# Fitting a minibinder to an adhesin head domain

A phenylalanine sits on a loop at this binding site, offering an aromatic ring beside strands that mix greasy and charged side chains. It belongs to our target, a putative auto-transporter adhesin head GIN domain-containing protein from Flavobacteriaceae.

Target sequence: MRKTYFTFLFIAFISCDKEDANDCFQASGSIITEEVRVNDFSKIEVGEGINLVVKDGLSQEIIIETGANLINDVEATVIDDKLFLADNNDCNYVREYGITTIYVTSSNITEIRSKTQFEVRSDGILTFPSLTLISENFTNDSAASGNFNLQIENQEVNIIFNNLSNLFISGTTNTFDINFPGGNSRVEAKDFAANTISIFSRGSNDIIINPQLELSGDIYGTGDVIAVNRPTLVTLTAHYTGSLIFQD

Starting minibinder, 89 residues: NSDSSDAFNRRYIKFIVDELAPILNSVDEDDEEEEEEAIEKAINFMKSHYFFLRDEDRFEKLKEMLEDVVDEELFEKLFESFGFEDLEQ

All structures and outcomes here come from computational predictions of the interface, and none has been measured.

That loop residue is the target's Phe138, and the binder's second helix meets it with Phe45, Ser48 and His49. The first helix lies across the target's strands. Each trial makes substitutions in the template, meaning the best design so far, and is judged against it.

## Trial 1: Phe8→Trp/Phe52→Leu

The binder's Phe8, in helix 1, rests on target Asp177, Ser198 and Phe200, while Phe52 reaches Phe200 from helix 2. The substitutions are predicted to weaken binding greatly.

No reliable bound arrangement emerges. Tryptophan may be too bulky, or leucine may cover Phe200 less well.

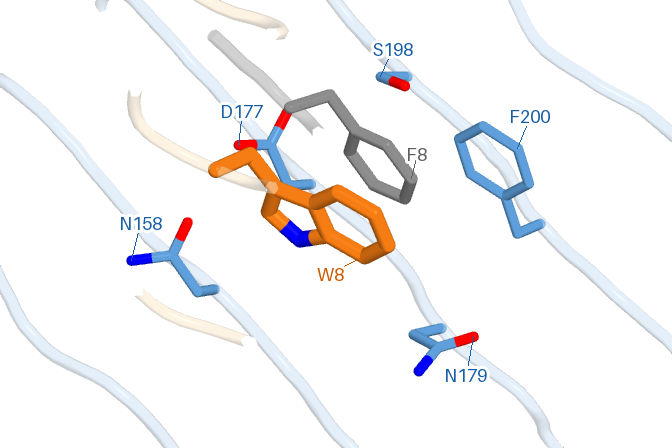
Phe8→Trp near target Asp177, Ser198 and Phe200, with the old side chain gray, the new one orange and target residues blue. The close-ups each come from a single predicted structure, whose polar contacts are dashed; the text goes by what most predictions agree on, which may be fewer bonds.

## Trial 2: Glu19→Asp/Phe45→Asp

Glu19, in helix 1, forms a salt bridge with target Arg113, and Phe45 leans on target Phe138. Aspartate at both positions is expected to lower affinity sharply.

The binder cannot be placed with confidence. The shorter acid might miss Arg113, and a charge is probably a poor partner for Phe138's ring.

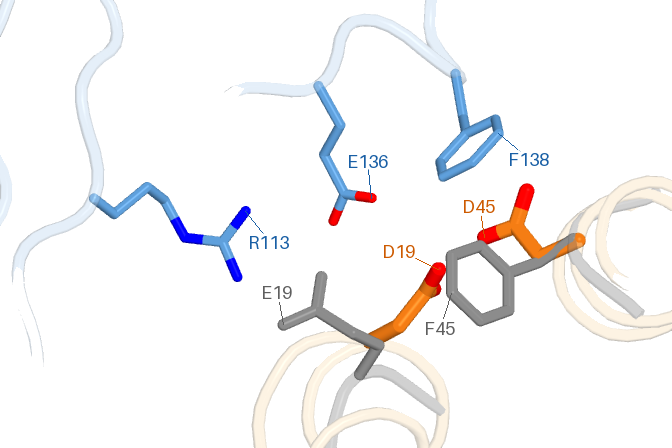
Glu19→Asp/Phe45→Asp laid onto the template's pose, with target Arg113, Glu136 and Phe138.

## Trial 3: Ser5→Arg/Ser48→Asn

Ser5, in helix 1, has no steady partner, and Ser48 touches target Phe138. With this pair, modelled binding improves greatly, and the variant becomes the template.

Arg5 forms a salt bridge with target Asp218 and hydrogen bonds to the backbone of Gly217 and Thr235. Asn48 still touches Phe138, while the binder's Arg11 loses its bridge to target Glu156. Arginine's long reach plausibly explains the gain, though neither substitution is tested alone.

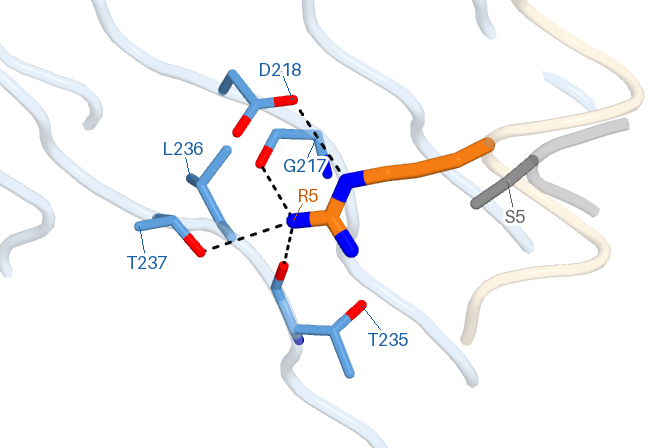
Ser5→Arg with target Gly217, Asp218, Thr235 and Thr237.

## Trial 4: Tyr12→Leu/Asn44→Ser

Tyr12, in helix 1, lies against target Asn179 and Phe200, while Asn44, in helix 2, makes no lasting contact. Following these substitutions, the binder is predicted to bind more strongly, and both are carried forward.

Leu12 keeps only the Asn179 contact, and Ser44 hydrogen bonds to Phe138's backbone. The binder's His49 leaves Phe138, but Asn48 gains hydrogen bonds to target Glu136 and Asn162, as does Tyr50 to target Arg202. Helix 2 may have settled into a better fit.

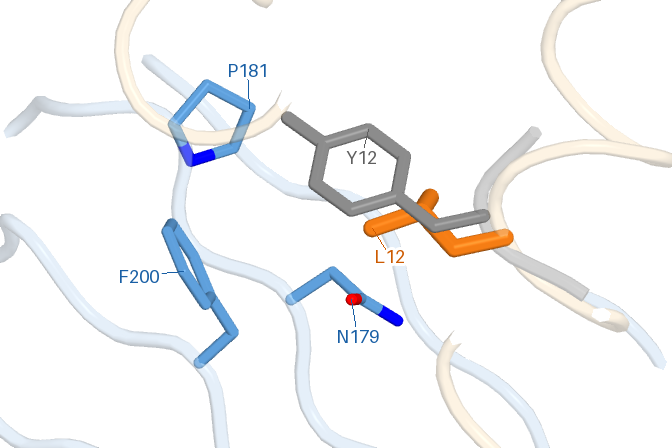
Tyr12→Leu with target Asn179, Pro181 and Phe200.

## Trial 5: Pro22→Glu/Phe79→Lys

Neither Pro22, in helix 1, nor Phe79, in helix 4, steadily touches the target. In the prediction this variant looks like a wash, so the template stays.

Glu22 pairs with target Lys82, the binder's Ile23 reaches Phe138, and Lys79 finds no partner. Ser44 and Tyr50 lose their hydrogen bonds to the target, so gains and losses may cancel.

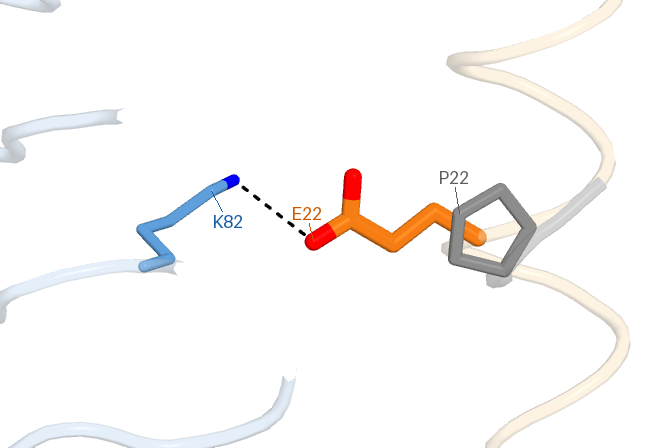
Pro22→Glu with target Lys82.

## Trial 6: Ile13→Val/Phe45→Val

Ile13, in helix 1, has no regular target contact, whereas Phe45 meets target Phe138. The computed outcome is a binder likely much looser than the template.

No dependable pose is found. Valine may be too short to reach Phe138, although trimming Ile13 could also disturb the binder's own packing.

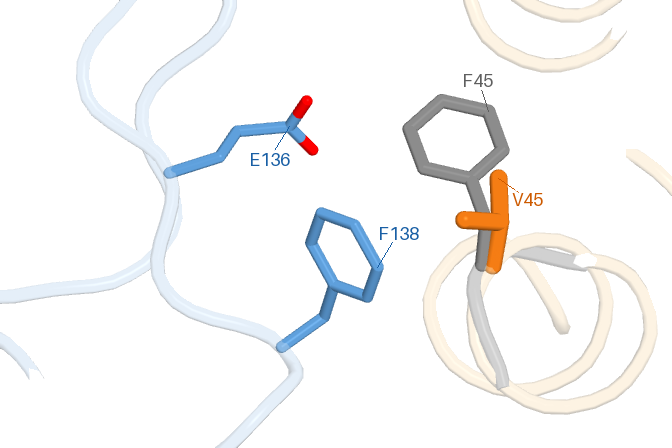
Phe45→Val laid onto the template's pose, with target Glu136 and Phe138.

## Trial 7: Phe45→Val/Asp68→Gly

The ring facing target Phe138 again becomes valine, this time alongside a change at Asp68, a helix 3 residue without a steady target partner. The pair greatly weakens predicted binding.

Placement is again uncertain. Glycine can destabilize a helix, but the shared substitution points suspicion at Phe45→Val.

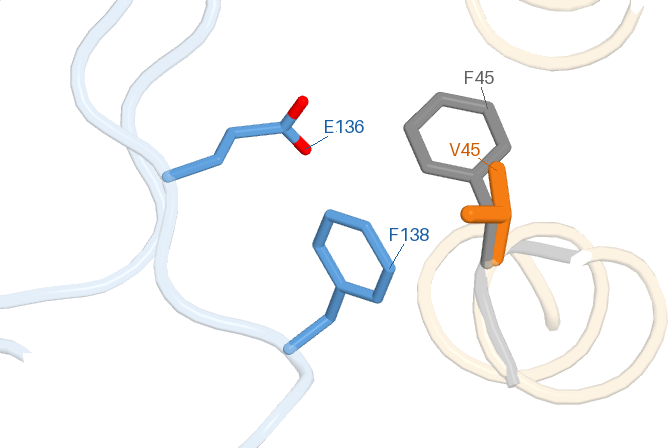
Phe45→Val overlaid on the template's pose beside target Glu136 and Phe138.

## Trial 8: Phe15→Trp/Lys63→Leu

Phe15, in helix 1, covers target Ile134 and Ile160, while Lys63, in helix 3, makes no persistent contact. These substitutions are expected to leave affinity about the same, and they are not kept.

Trp15 covers the same isoleucines, and Leu63 gains no partner. This hydrophobic patch seems to accept either ring.

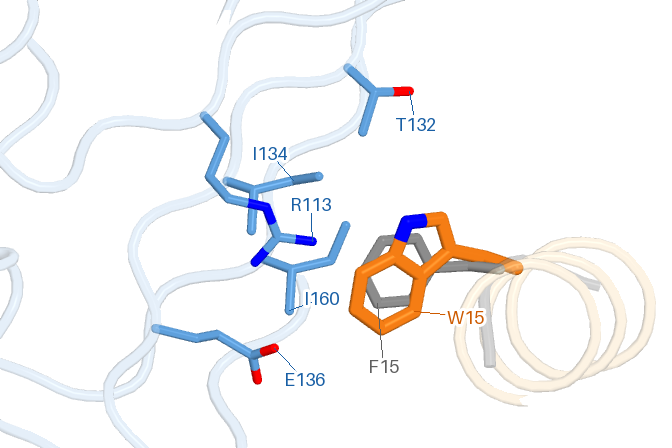
Phe15→Trp with target Arg113, Ile134 and Ile160.

## Trial 9: Asp18→Asn/His49→Phe

Asp18, in helix 1, has no steady target partner. His49 hydrogen bonds to target Glu136 and touches Pro181. Here, modelled binding worsens considerably.

Asn18 stays unengaged. Phe49 keeps the Pro181 contact but cannot make the hydrogen bond, and the binder's Ser44 and Asn48 lose theirs too. Histidine may therefore support a wider polar network.

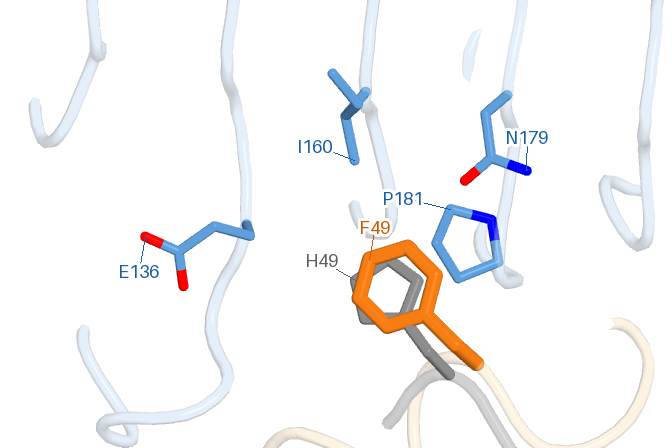
His49→Phe with target Glu136, Ile160, Asn179 and Pro181.

## Trial 10: Phe8→Tyr/Arg58→His

Phe8 sits on target Asp177, Ser198 and Phe200, and Arg58, in helix 3, only grazes Phe200. After these substitutions, the binder is predicted to bind far more weakly.

There is no trustworthy pose to inspect. Tyrosine adds just a hydroxyl, but a snug site may lack room for it. His58 could also contribute.

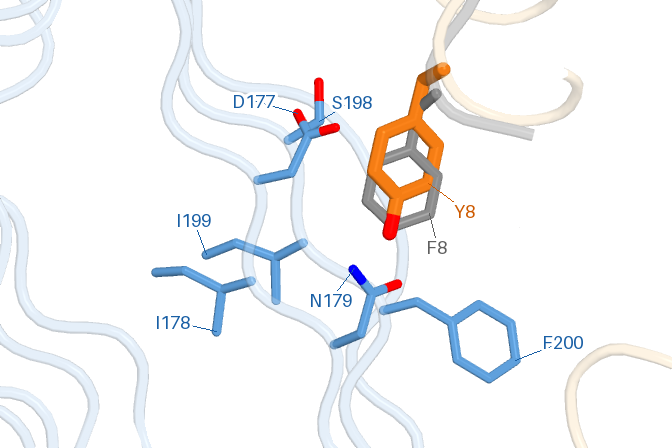
Phe8→Tyr laid onto the template's pose, with target Asp177, Ser198 and Phe200.

## Trial 11: Phe8→Tyr/Phe45→Ile

Both binder rings meet target phenylalanines, Phe8 at Phe200 and Phe45 at Phe138. In the model, this variant looks like a big step backward.

The complex is left unresolved. Isoleucine is greasy but may be no replacement for a flat ring, though Tyr8 alone could account for the loss.

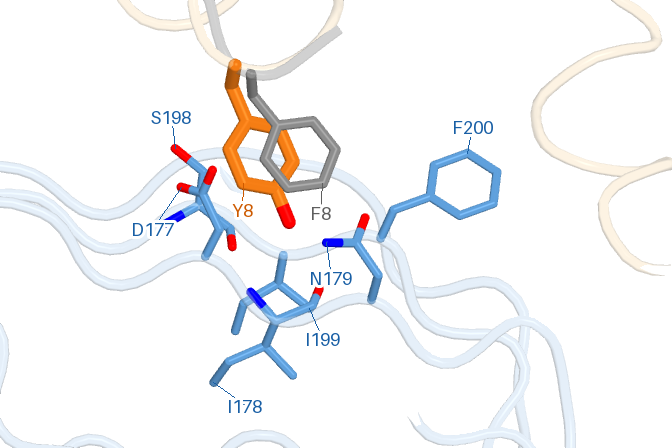
Phe8→Tyr overlaid on the template's pose near target Asp177, Asn179 and Phe200.

## Trial 12: Phe8→Tyr/Glu19→Arg

Phe8 occupies its site beside target Phe200. Glu19 pairs with target Arg113 but also lies near the like-charged Glu111. The prediction is for much looser binding than the template's.

No convincing pose appears. Reversing the charge might suit Glu111 while repelling Arg113, but that effect cannot be separated from the tyrosine's.

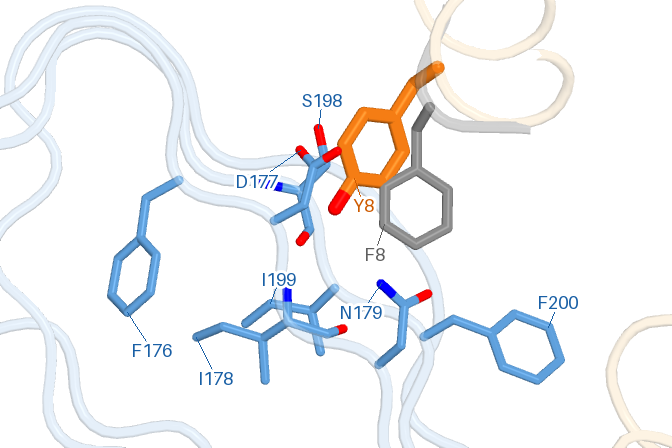
Phe8→Tyr placed on the template's pose among target Asp177, Ser198 and Phe200.

## Trial 13: Arg5→His/Asn48→His

Arg5 engages target Gly217, Asp218, Thr235 and Thr237. Asn48 touches target Phe138 and hydrogen bonds to Glu136 and Asn162. Histidine at both positions weakens computed binding substantially.

His5 touches target Ser216 and keeps the Gly217 hydrogen bond, but loses the salt bridge and both threonines. His48 keeps Phe138 and Asn162 and adds Pro181, but drops Glu136. The binder's Tyr50 also releases target Arg202. The added packing apparently cannot repay the lost polar contacts.

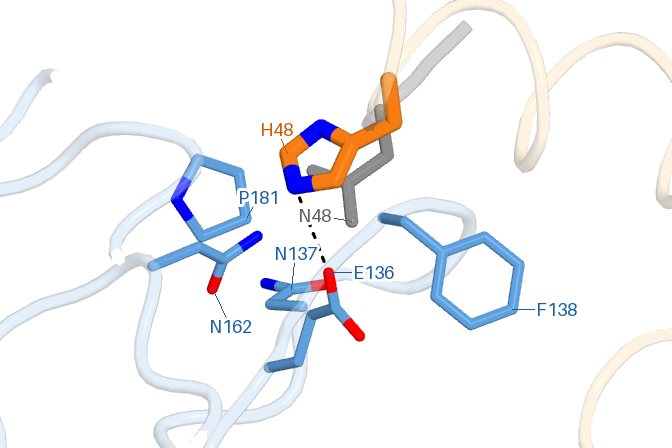
Asn48→His with target Glu136, Phe138, Asn162 and Pro181.

## Trial 14: Glu19→Gly/Phe45→Asn

Glu19 bridges to target Arg113, and Phe45 rests against target Phe138. This pair is expected to lower affinity steeply.

The binder finds no clear position. Glycine removes the charge and may loosen helix 1, while asparagine probably offers Phe138 too little nonpolar surface.

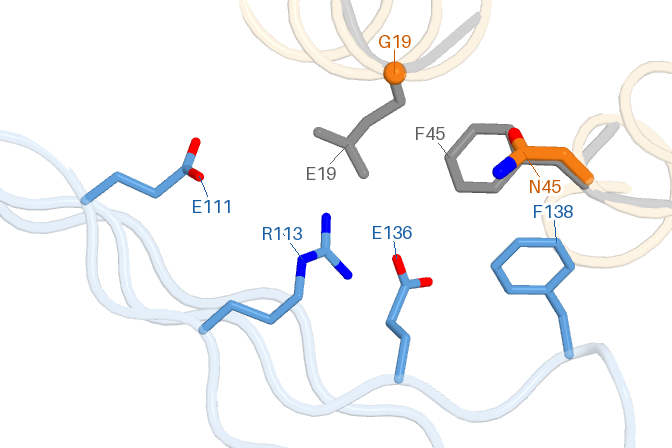
Glu19→Gly/Phe45→Asn laid onto the template's pose, with target Glu111, Arg113, Glu136 and Phe138.

## Trial 15: Ser4→Asn/Arg11→Asn

In helix 1, Ser4 hydrogen bonds to target Glu214, and Arg11 forms a salt bridge with target Asp177. With two asparagines, predicted binding becomes far worse.

Asn4 keeps the Glu214 bond and also touches target Thr196. Asn11 trades the salt bridge for a hydrogen bond to target Glu156. Losing a positive charge beside these acids is the likeliest cost.

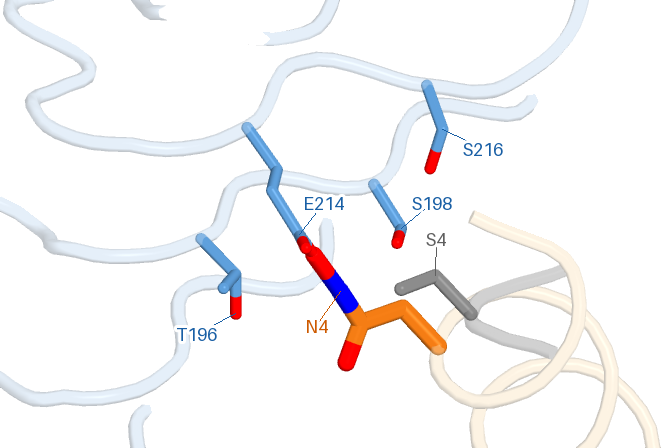
Ser4→Asn with target Thr196, Ser198, Glu214 and Ser216.

## The final design and what the target wants

The best design is the template from trial 4, carrying Ser5→Arg/Tyr12→Leu/Asn44→Ser/Ser48→Asn. It is predicted to bind far better than the start, with a confidently modelled interface.

Final sequence: NSDSRDAFNRRLIKFIVDELAPILNSVDEDDEEEEEEAIEKAISFMKNHYFFLRDEDRFEKLKEMLEDVVDEELFEKLFESFGFEDLEQ

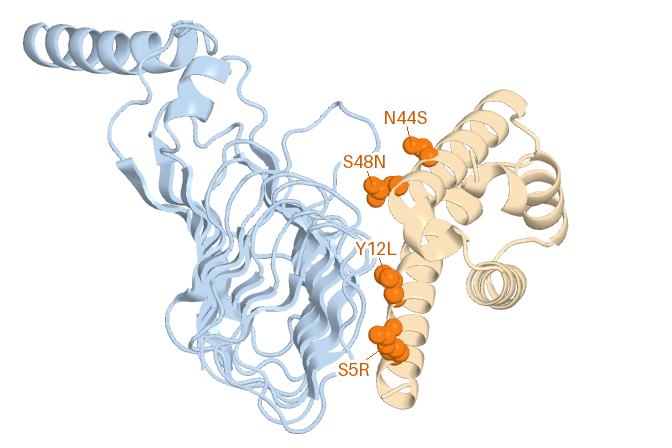
The whole final complex, with the target pale blue, the binder pale orange and side chains that differ from the start as orange spheres.

The predictions favor phenylalanine at binder positions 8 and 45, facing target Phe200 and Phe138, with the binder's Phe51 and Phe52 also gathered around Phe200. Position 15 accepts phenylalanine or tryptophan over the target's isoleucines, and leucine serves at 12.

Around this core, they favor arginines at binder positions 5 and 11 for target Asp218 and Asp177, and glutamate at 19 for target Arg113. The binder's Ser44, Asn48 and His49 supply hydrogen bonds around the Phe138 loop.

They disfavor variants that enlarge the side chain at 8, remove the ring at 45, give up those salt bridges or break the hydrogen bonds to target Glu136. Because the substitutions come in pairs, each of these single-position preferences remains an inference.